# Mutating a minibinder against a Cyanophyceae response regulator

The target is a response regulator from Cyanophyceae: MAVRSSLSGLRVLLVDDDVDSGEFLTLGLELYRIEVHFVRSAREALEAFVRLRPDILISDIAMPGEDGYSLIRKITQLEASQTRTTPAIAVTALPDDRWKALSMGYDAFLRKPIDLKVLIDTIAELAVHSRLSA

The starting binder is: LPFSSKPGNTPADRGEAARLRAQLRELRRRVLREEREYIAAGKRNRETLDKLRLAAELIQAVANNPDLSPAELRYYVRRLRAHAGRIFRKARAE

Backbone model:
């Protein structure tokens, strides 16, 4: 079981074009004292990623315009000149996206409807591995 | 009588917290009822169903969290009612 008290102050960039989903997830993550920055598009996510330098990225895949695959590709390009990578979680309703998400650069994949406990455990696992690997 | 110096632990605070948790449990029952009615009406919008299910899960997590102060519980009650109400209206309009 991941130690959830270690998540306090963790900085998450949350990307989802659906305001209601994003606000519920924000409230759920804040219950664990996670600092959430919520944006609604891949373009906003790229801008916030550079400015915020989040500890974890969480992105919906199916977004209008640029999708979560375009986003992770662009983030990977930005990080190519850097010594660390930002763990990334893909979220989608589509059953067949897991392999593609992982191959495109996501470190974890969650299907909708999101189980908050599973999301928190996934964040905790990625945060621990990132810290130990650095 | 000796008074605890710890904020949020008075009998009045515990009574308020219990009432706020009861409000959250009632809101969760409403979310579950809205989900059942949505399905019974033959509606199938996956995003709407996912949001109702997430709302119910989050409300339960808040109601069952023993570490929240009355002020934090008031915050969550206000926010969750507002967001659930918006989803109820969208679900009914579909």
């Amino acid at each position: 079981m991941a130690v959830r008290s270690s998540l306090s102050g963790l900085r998450v960039l949350l990307v989802d074009d659906d305001v209601d989903s994003g606000e519920f997830l924000t409230l759920g993550l804040e219950l664990y004292r996670i600092e959430v920055h919520f944006v609604r598009s891949a373009r906003e996510a790229l801008e916030a990623f550079v400015r915020l330098r989040p500890d974890i990225l969480i992105s919906d895949i199916a977004m209008p315009g640029e999708d979560g695959y375009s986003l992770i590709r662009k983030i990977t390009q930005l990080e190519a000149s850097q010594t660390r990578t930002t763990p990334a979680i893909a979220v989608t309703a589509l059953p067949d996206d897991r392999w593609k998400a992982l191959s495109m650069g996501y470190d974890a994949f969650l299907r909708k409807p999101i189980d908050l406990k599973v999301l928190i455990d996934t964040i905790a696992e990625l945060a621990v591995h990132s810290r130990l690997s650095a | 009588l000796p008074f605890s110096s710890k904020p949020g632990n008075t009998p009045a605070d515990r009574g308020e917290a219990a009432r706020l948790r009861a409000q959250l449990r009632e809101l969760r029952r409403r979310v579950l009822r809205e989900e059942r009615e949505y399905i019974a009406a033959g509606k199938r919008n996956r995003e709407t169903l996912d949001k109702l299910r997430l709302a119910a899960e989050l409300i339960q997590a808040v109601a069952n969290n023993p570490d929240l102060s009355p002020a934090e519980l008031r915050y969550y009650v206000r926010r969750l009612r507002a967001h659930a109400g918006r989803i109820f209206r969208k679900a009914r309009a579909e």

All structures and binding outcomes here are computed predictions, not measurements.

## Design 1: F3L

In which direction does F3L push predicted binding?

Result: Nowhere; it stays put. Binder position 3 lies in a loop, and neither phenylalanine nor leucine keeps steady contact with the target. The starting binder remains the baseline.

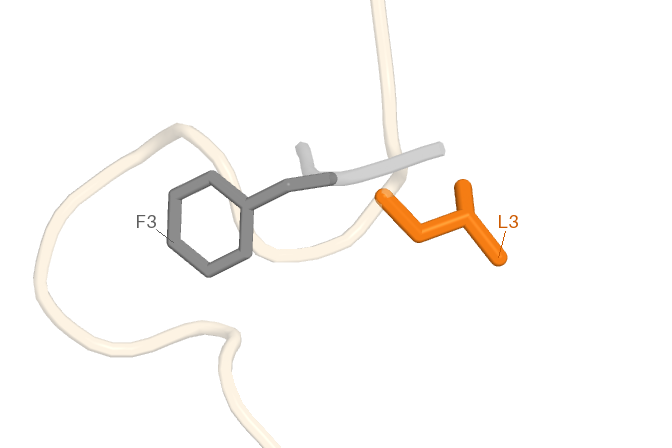
F3L, with the old binder overlaid on the new pose, the old side chain gray and the new one orange; target residues, blue in the close-ups, are too distant to appear. The close-ups each come from a single predicted structure, whose polar contacts are dashed; the discussion ignores those that don't recur across predictions.

## Design 2: E47K, L68F, Y76I

Do E47K, L68F and Y76I affect how the binder binds the target?

Result: They seem to: predicted binding weakens greatly, and the baseline stands. In helix 2, K47 replaces a like-charge pairing near target D18 with a salt bridge to target D17, while loop residue F68 keeps target L31 and adds R4. In helix 3, however, Y76 packs against target L27 and L31 and hydrogen-bonds to their backbone, and isoleucine retains only the L31 packing. Losing the ring and hydroxyl is a plausible cause, though Y76I is not tested alone.

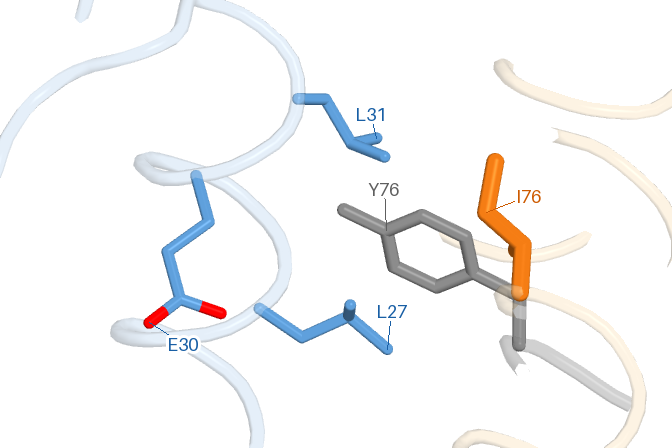
Y76I with target L27, E30 and L31.

## Design 3: L58W, R86N, K90H

Is binding better after L58W, R86N and K90H, or not?

Result: Not. It is predicted to be far worse. In helix 3, R86 and K90 each form a salt bridge with target D20, and their shorter replacements do not. In helix 2, W58 keeps target F24 and L27 and adds G28 and L116, but binder L54 loses target L25. Crowding, lost charge pairing or both could be responsible.

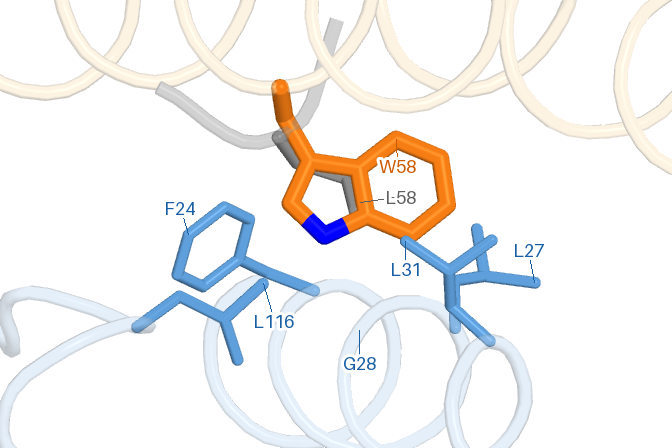
L58W with target F24, L27, G28, L31 and L116.

## Design 4: A61L, E72Y, R79F

What's the likely effect of A61L, E72Y and R79F?

Result: Likely a loss in binding, according to the prediction. In helix 2, L61 only grazes target L31 and L116, as alanine does. In helix 3, Y72 gives up the salt bridge to target R33, and F79 spreads from target L27 onto E23 and F24. Meanwhile binder Y75 leaves target L27, and binder Y76 loses its hydrogen bond to target L31. These losses may outweigh the added packing.

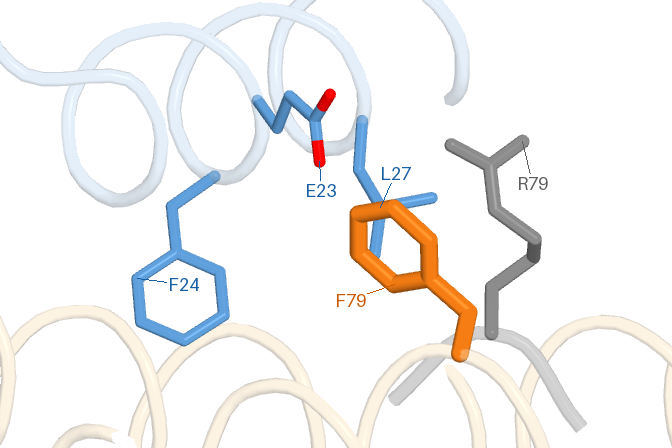
R79F with target E23, F24 and L27.

## Design 5: N65D

Does the binder bind the target better with N65D?

Result: No, predicted binding is about the same. Loop residue N65 brushes target L31, whereas aspartate forms a salt bridge with target R4. Water competes for charged groups, which may explain why the pair adds little. The mutation is not kept.

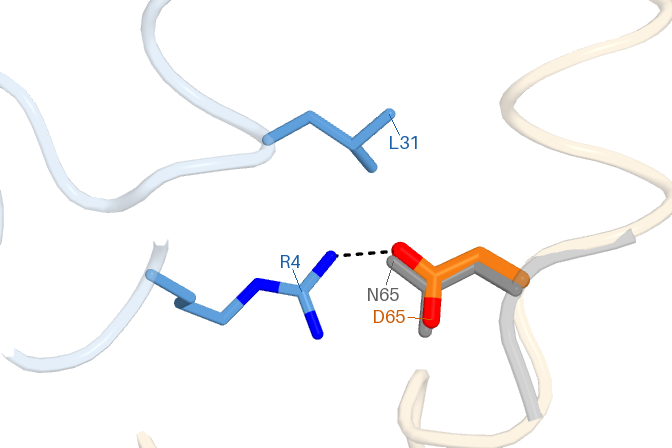
N65D with target R4 and L31.

## Design 6: L58K

Is binding lower or higher after L58K?

Result: Far lower, as computed. From helix 2, L58 rests against target F24 and L27; with lysine, the binder cannot be placed reliably. The likely reason is the cost of burying a charge against a hydrophobic patch.

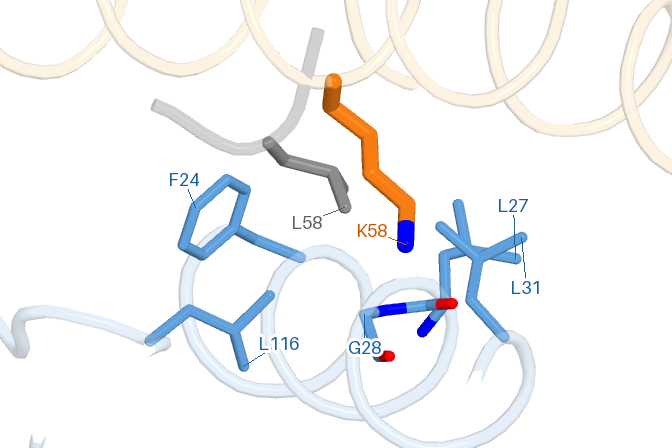
L58K with target F24, L27, G28, L31 and L116.

## Design 7: A61L

In which direction does A61L alone push predicted binding?

Result: Upward, and this design becomes the baseline. In helix 2, alanine hardly reaches target L31 and L116. Leucine packs against target L116, and binder L54 and L58 join it there, suggesting a better-filled hydrophobic cluster. The loss in design 4 therefore points to the accompanying mutations.

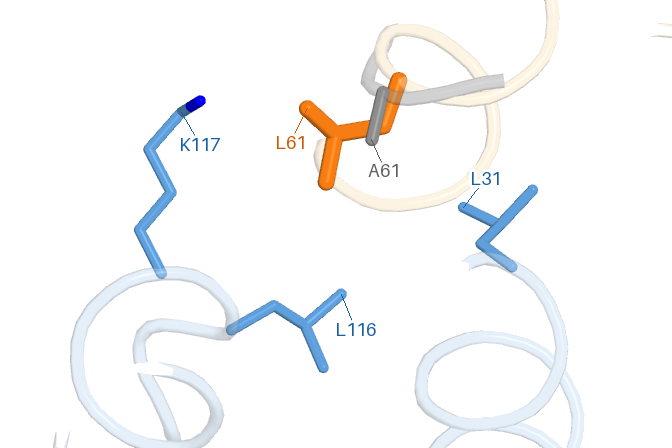
A61L with target L31, L116 and K117.

## Design 8: F3L

Does F3L affect binding now that the baseline carries L61?

Result: It doesn't appear to, in the prediction. Loop residue F3 only skims target R33, and leucine has no lasting contact, so little is lost. F3 stays.

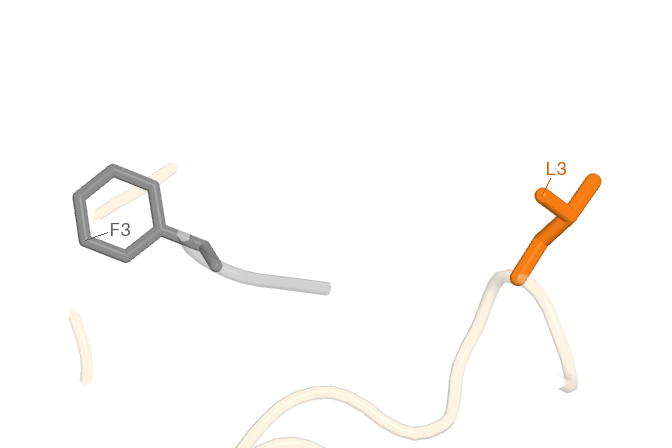
F3L, with the old binder overlaid on the new pose and no target residue near enough to draw.

## Design 9: F3E, K51R, Y75F

Is binding better after F3E, K51R and Y75F, or not?

Result: Not. Modelled binding is worse. Loop residue E3 does not engage the target, and R51 keeps the salt bridge to target D18 while adding one to D20. In helix 3, F75 still meets target L27 but lacks the hydroxyl that bonds to target E30, and binder L80 loses target L27. These losses may matter, but no mutation can be singled out.

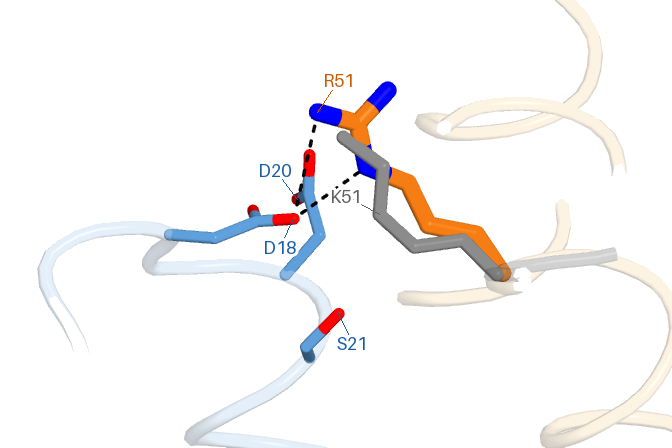
K51R with target D18, D20 and S21.

## Design 10: A55W, L58T, Y75I

What's the likely effect of A55W, L58T and Y75I?

Result: A large loss in binding is expected. In helix 2, W55 touches target F24 just as alanine does. The small, polar T58 gives up leucine's packing against target F24, L27 and L116, and I75 loses tyrosine's hold on target L27 and E30. Together they probably leave the hydrophobic patch poorly covered.

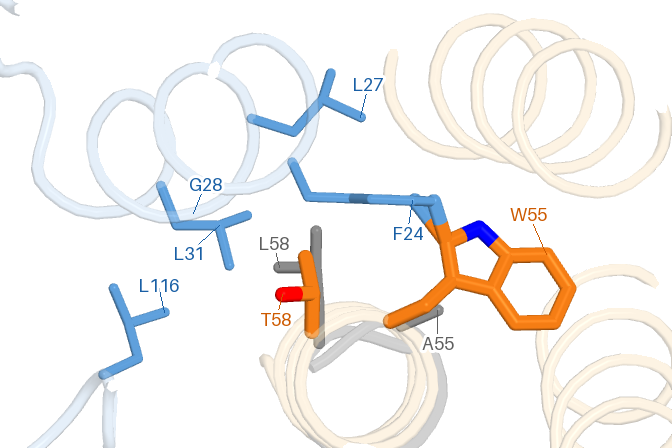
L58T and A55W with target F24, L27, G28, L31 and L116.

## Design 11: E57K, L58H, L80P

Does the binder bind the target better with E57K, L58H and L80P?

Result: No, far worse in the prediction. In the baseline, binder E57 hydrogen-bonds to the backbone of target L116, while binder L58 and L80 cover target F24 and L27. The variant has no dependable placement, so its contacts explain nothing. Reversing a charge, burying a polar ring and putting proline in helix 3 could each contribute.

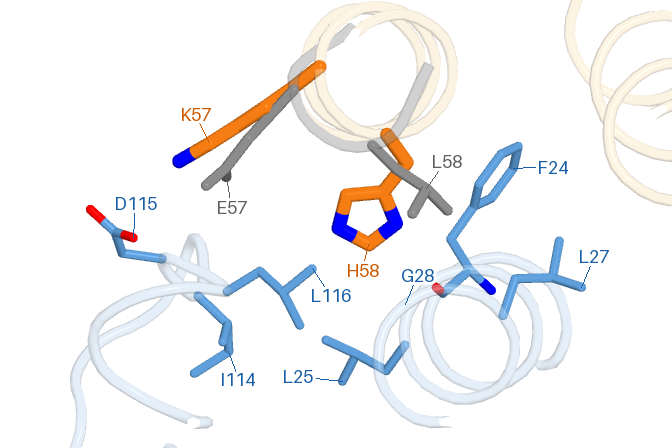
L58H and E57K with target residues including F24, L27, D115 and L116.

## Design 12: A55L

Is binding lower or higher after A55L?

Result: Neither; computed binding is essentially the same. Either side chain meets target F24 from helix 2. Binder H83 gains a hydrogen bond to target E23 while binder L80 loses target F24 and L27, perhaps an even trade. A55 stays.

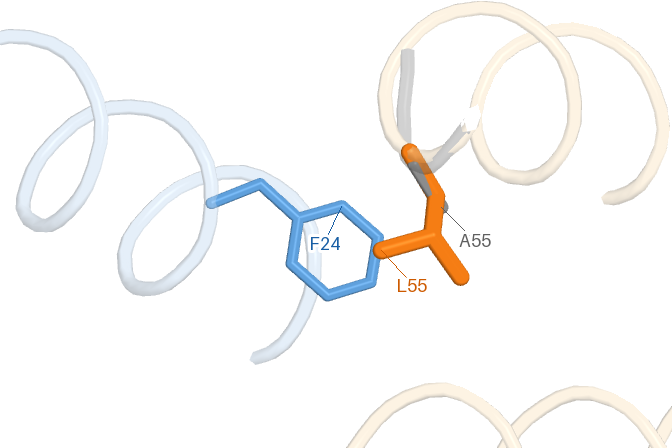
A55L with target F24.

## Design 13: F3Y, N65A, L80Y

In which direction do F3Y, N65A and L80Y push predicted binding?

Result: Sharply downward. Binder loop positions 3 and 65 have little target contact before or after. In helix 3, Y80 keeps target F24 and L27, but binder L58 loses target L27, and binder L54 and E57 stop packing against target L116. The larger ring may displace helix 2, although L80Y is not isolated.

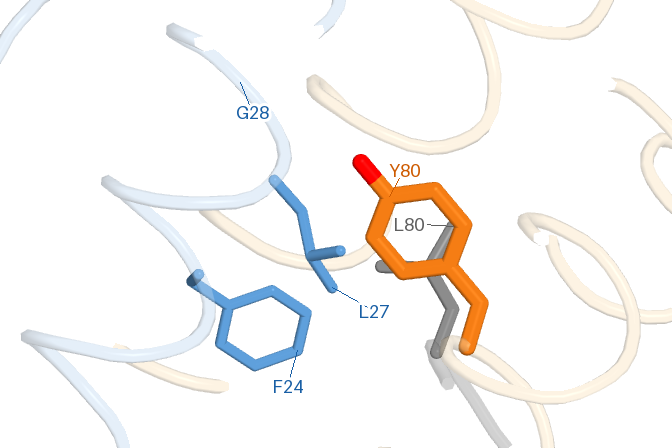
L80Y with target F24, L27 and G28.

## Design 14: R86K

Does R86K affect how the binder binds the target?

Result: It doesn't appear to; predicted binding holds level. Lysine preserves the salt bridge from helix 3 to target D20, suggesting that either long, positive side chain serves. The baseline keeps R86.

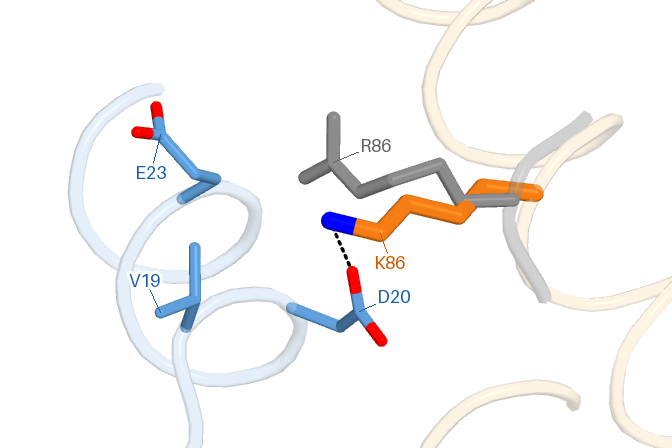
R86K with target V19, D20 and E23.

## Design 15: A17Q

Is binding better after A17Q, or not?

Result: Not better; it is predicted to be unchanged. Binder position 17 sits in helix 1, where neither residue has a stable target contact. A17 stays.

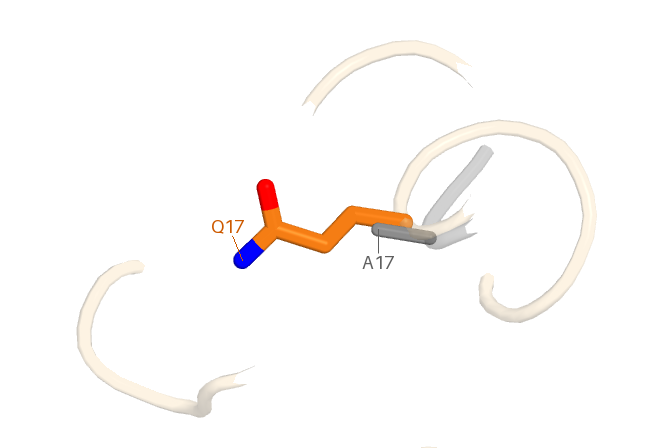
A17Q, with no target residue near enough to draw.

## Design 16: R46E, L54F, L58W

What's the likely effect of R46E, L54F and L58W?

Result: Likely a large loss, as modelled. Binder position 46 stays off the target. In helix 2, F54 keeps target F24 but trades L25 and L116 for I114, W58 adds target G28, and E57 loses its hydrogen bond to target L116. Both designs containing W58 fare badly, which suggests crowding, but both carry other mutations.

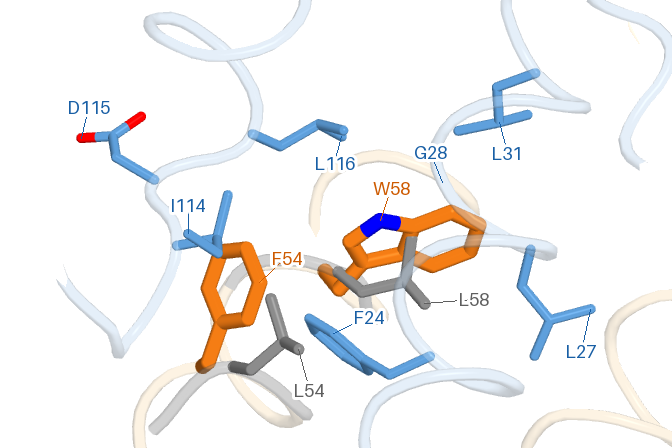
L58W and L54F with target residues including F24, L27, G28, I114 and L116.

## Design 17: K51H

Does the binder bind the target better with K51H?

Result: No, about the same by prediction. In helix 2, histidine exchanges lysine's salt bridge to target D18 for hydrogen bonds to target D18 and S21. These seem to compensate, and K51 stays.

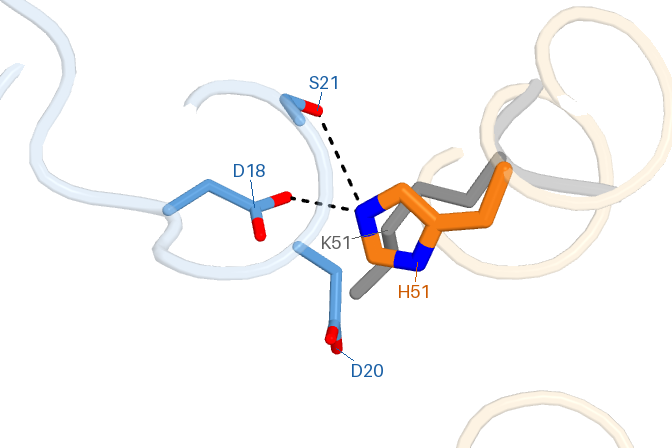
K51H with target D18, D20 and S21.

## Design 18: S4N, L54G, N65D

Is binding lower or higher after S4N, L54G and N65D?

Result: Higher, as computed, and all three mutations join the baseline. In the binder's loops, position 4 stays off the target and position 65 still only brushes target L31. In helix 2, G54 gives up leucine's packing against target F24, L25 and L116. In helix 3, Y75 gains packing against target E30, and H83 against target D20.

Removing bulk may let the binder settle differently, but the contacts do not clearly explain the gain. N65D alone is neutral on the earlier baseline, and neither of the others is isolated.

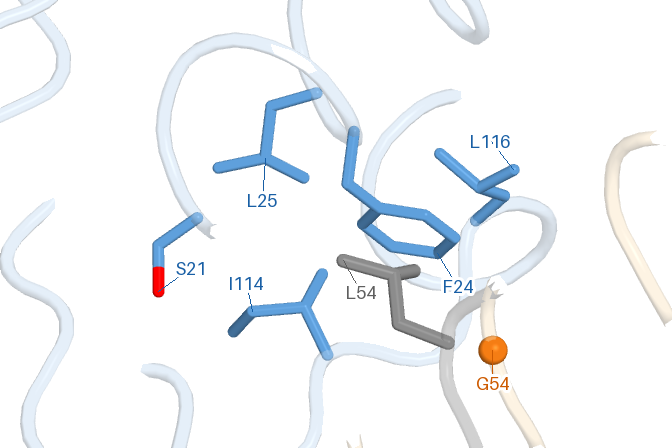
L54G with target S21, F24, L25, I114 and L116.

## Design 19: E72R

In which direction does E72R push predicted binding?

Result: Nowhere; it stays put. In helix 3, arginine turns a salt bridge with target R33 into a like-charge pairing. It also packs against that residue and hydrogen-bonds to the backbone of target E30, which may offset the repulsion. E72 stays.

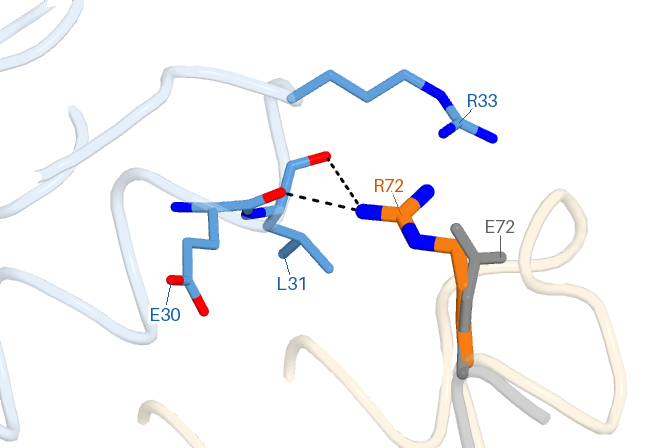
E72R with target E30, L31 and R33.

## The final binder: S4N, L54G, A61L, N65D

Design 18 is the best overall, with a confidently modelled interface and far better predicted binding than the start.

Its sequence is: LPFNSKPGNTPADRGEAARLRAQLRELRRRVLREEREYIAAGKRNRETLDKLRGAAELIQLVANDPDLSPAELRYYVRRLRAHAGRIFRKARAE

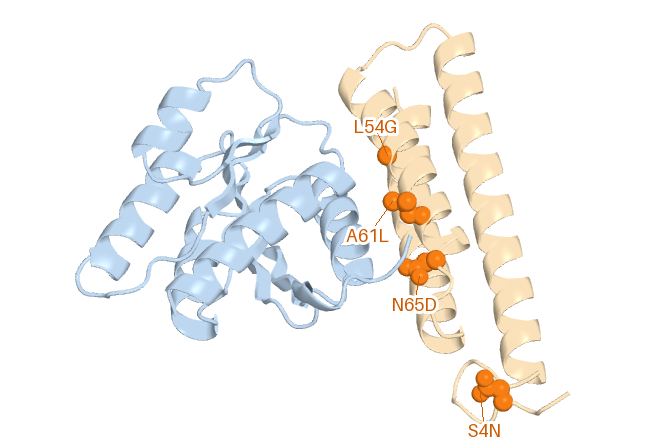
The final complex, with the target pale blue, the binder pale orange and side chains that differ from the start as orange spheres.

## What this target wants from a binder

The predictions favor well-fitted hydrophobic cover for target F24, L27 and L31, supplied by binder L58, V62, L68, Y75, Y76 and L80, with help from R79 and H83. Leucine at 58 has the strongest support, since every design replacing it fares far worse. Tyrosine suits 75 and 76, combining packing with hydrogen bonds. Leucine at 61 improves on alanine, although its packing against target L116 is not among the final contacts.

Beside this patch, the predictions favor positive side chains at binder 51, 86 and 90, facing target D20 and, from 51, D18. Histidine at 51 and lysine at 86 are tolerated.

They argue against a charge at binder 58 and, less certainly because the mutations come in groups, against large rings at 58 or 80, proline in helix 3, and removing the interface tyrosines or the salt bridges to target D20. Fit appears to matter more than bulk: a new salt bridge or a larger side chain often brings no predicted gain, and the best design has only glycine at 54.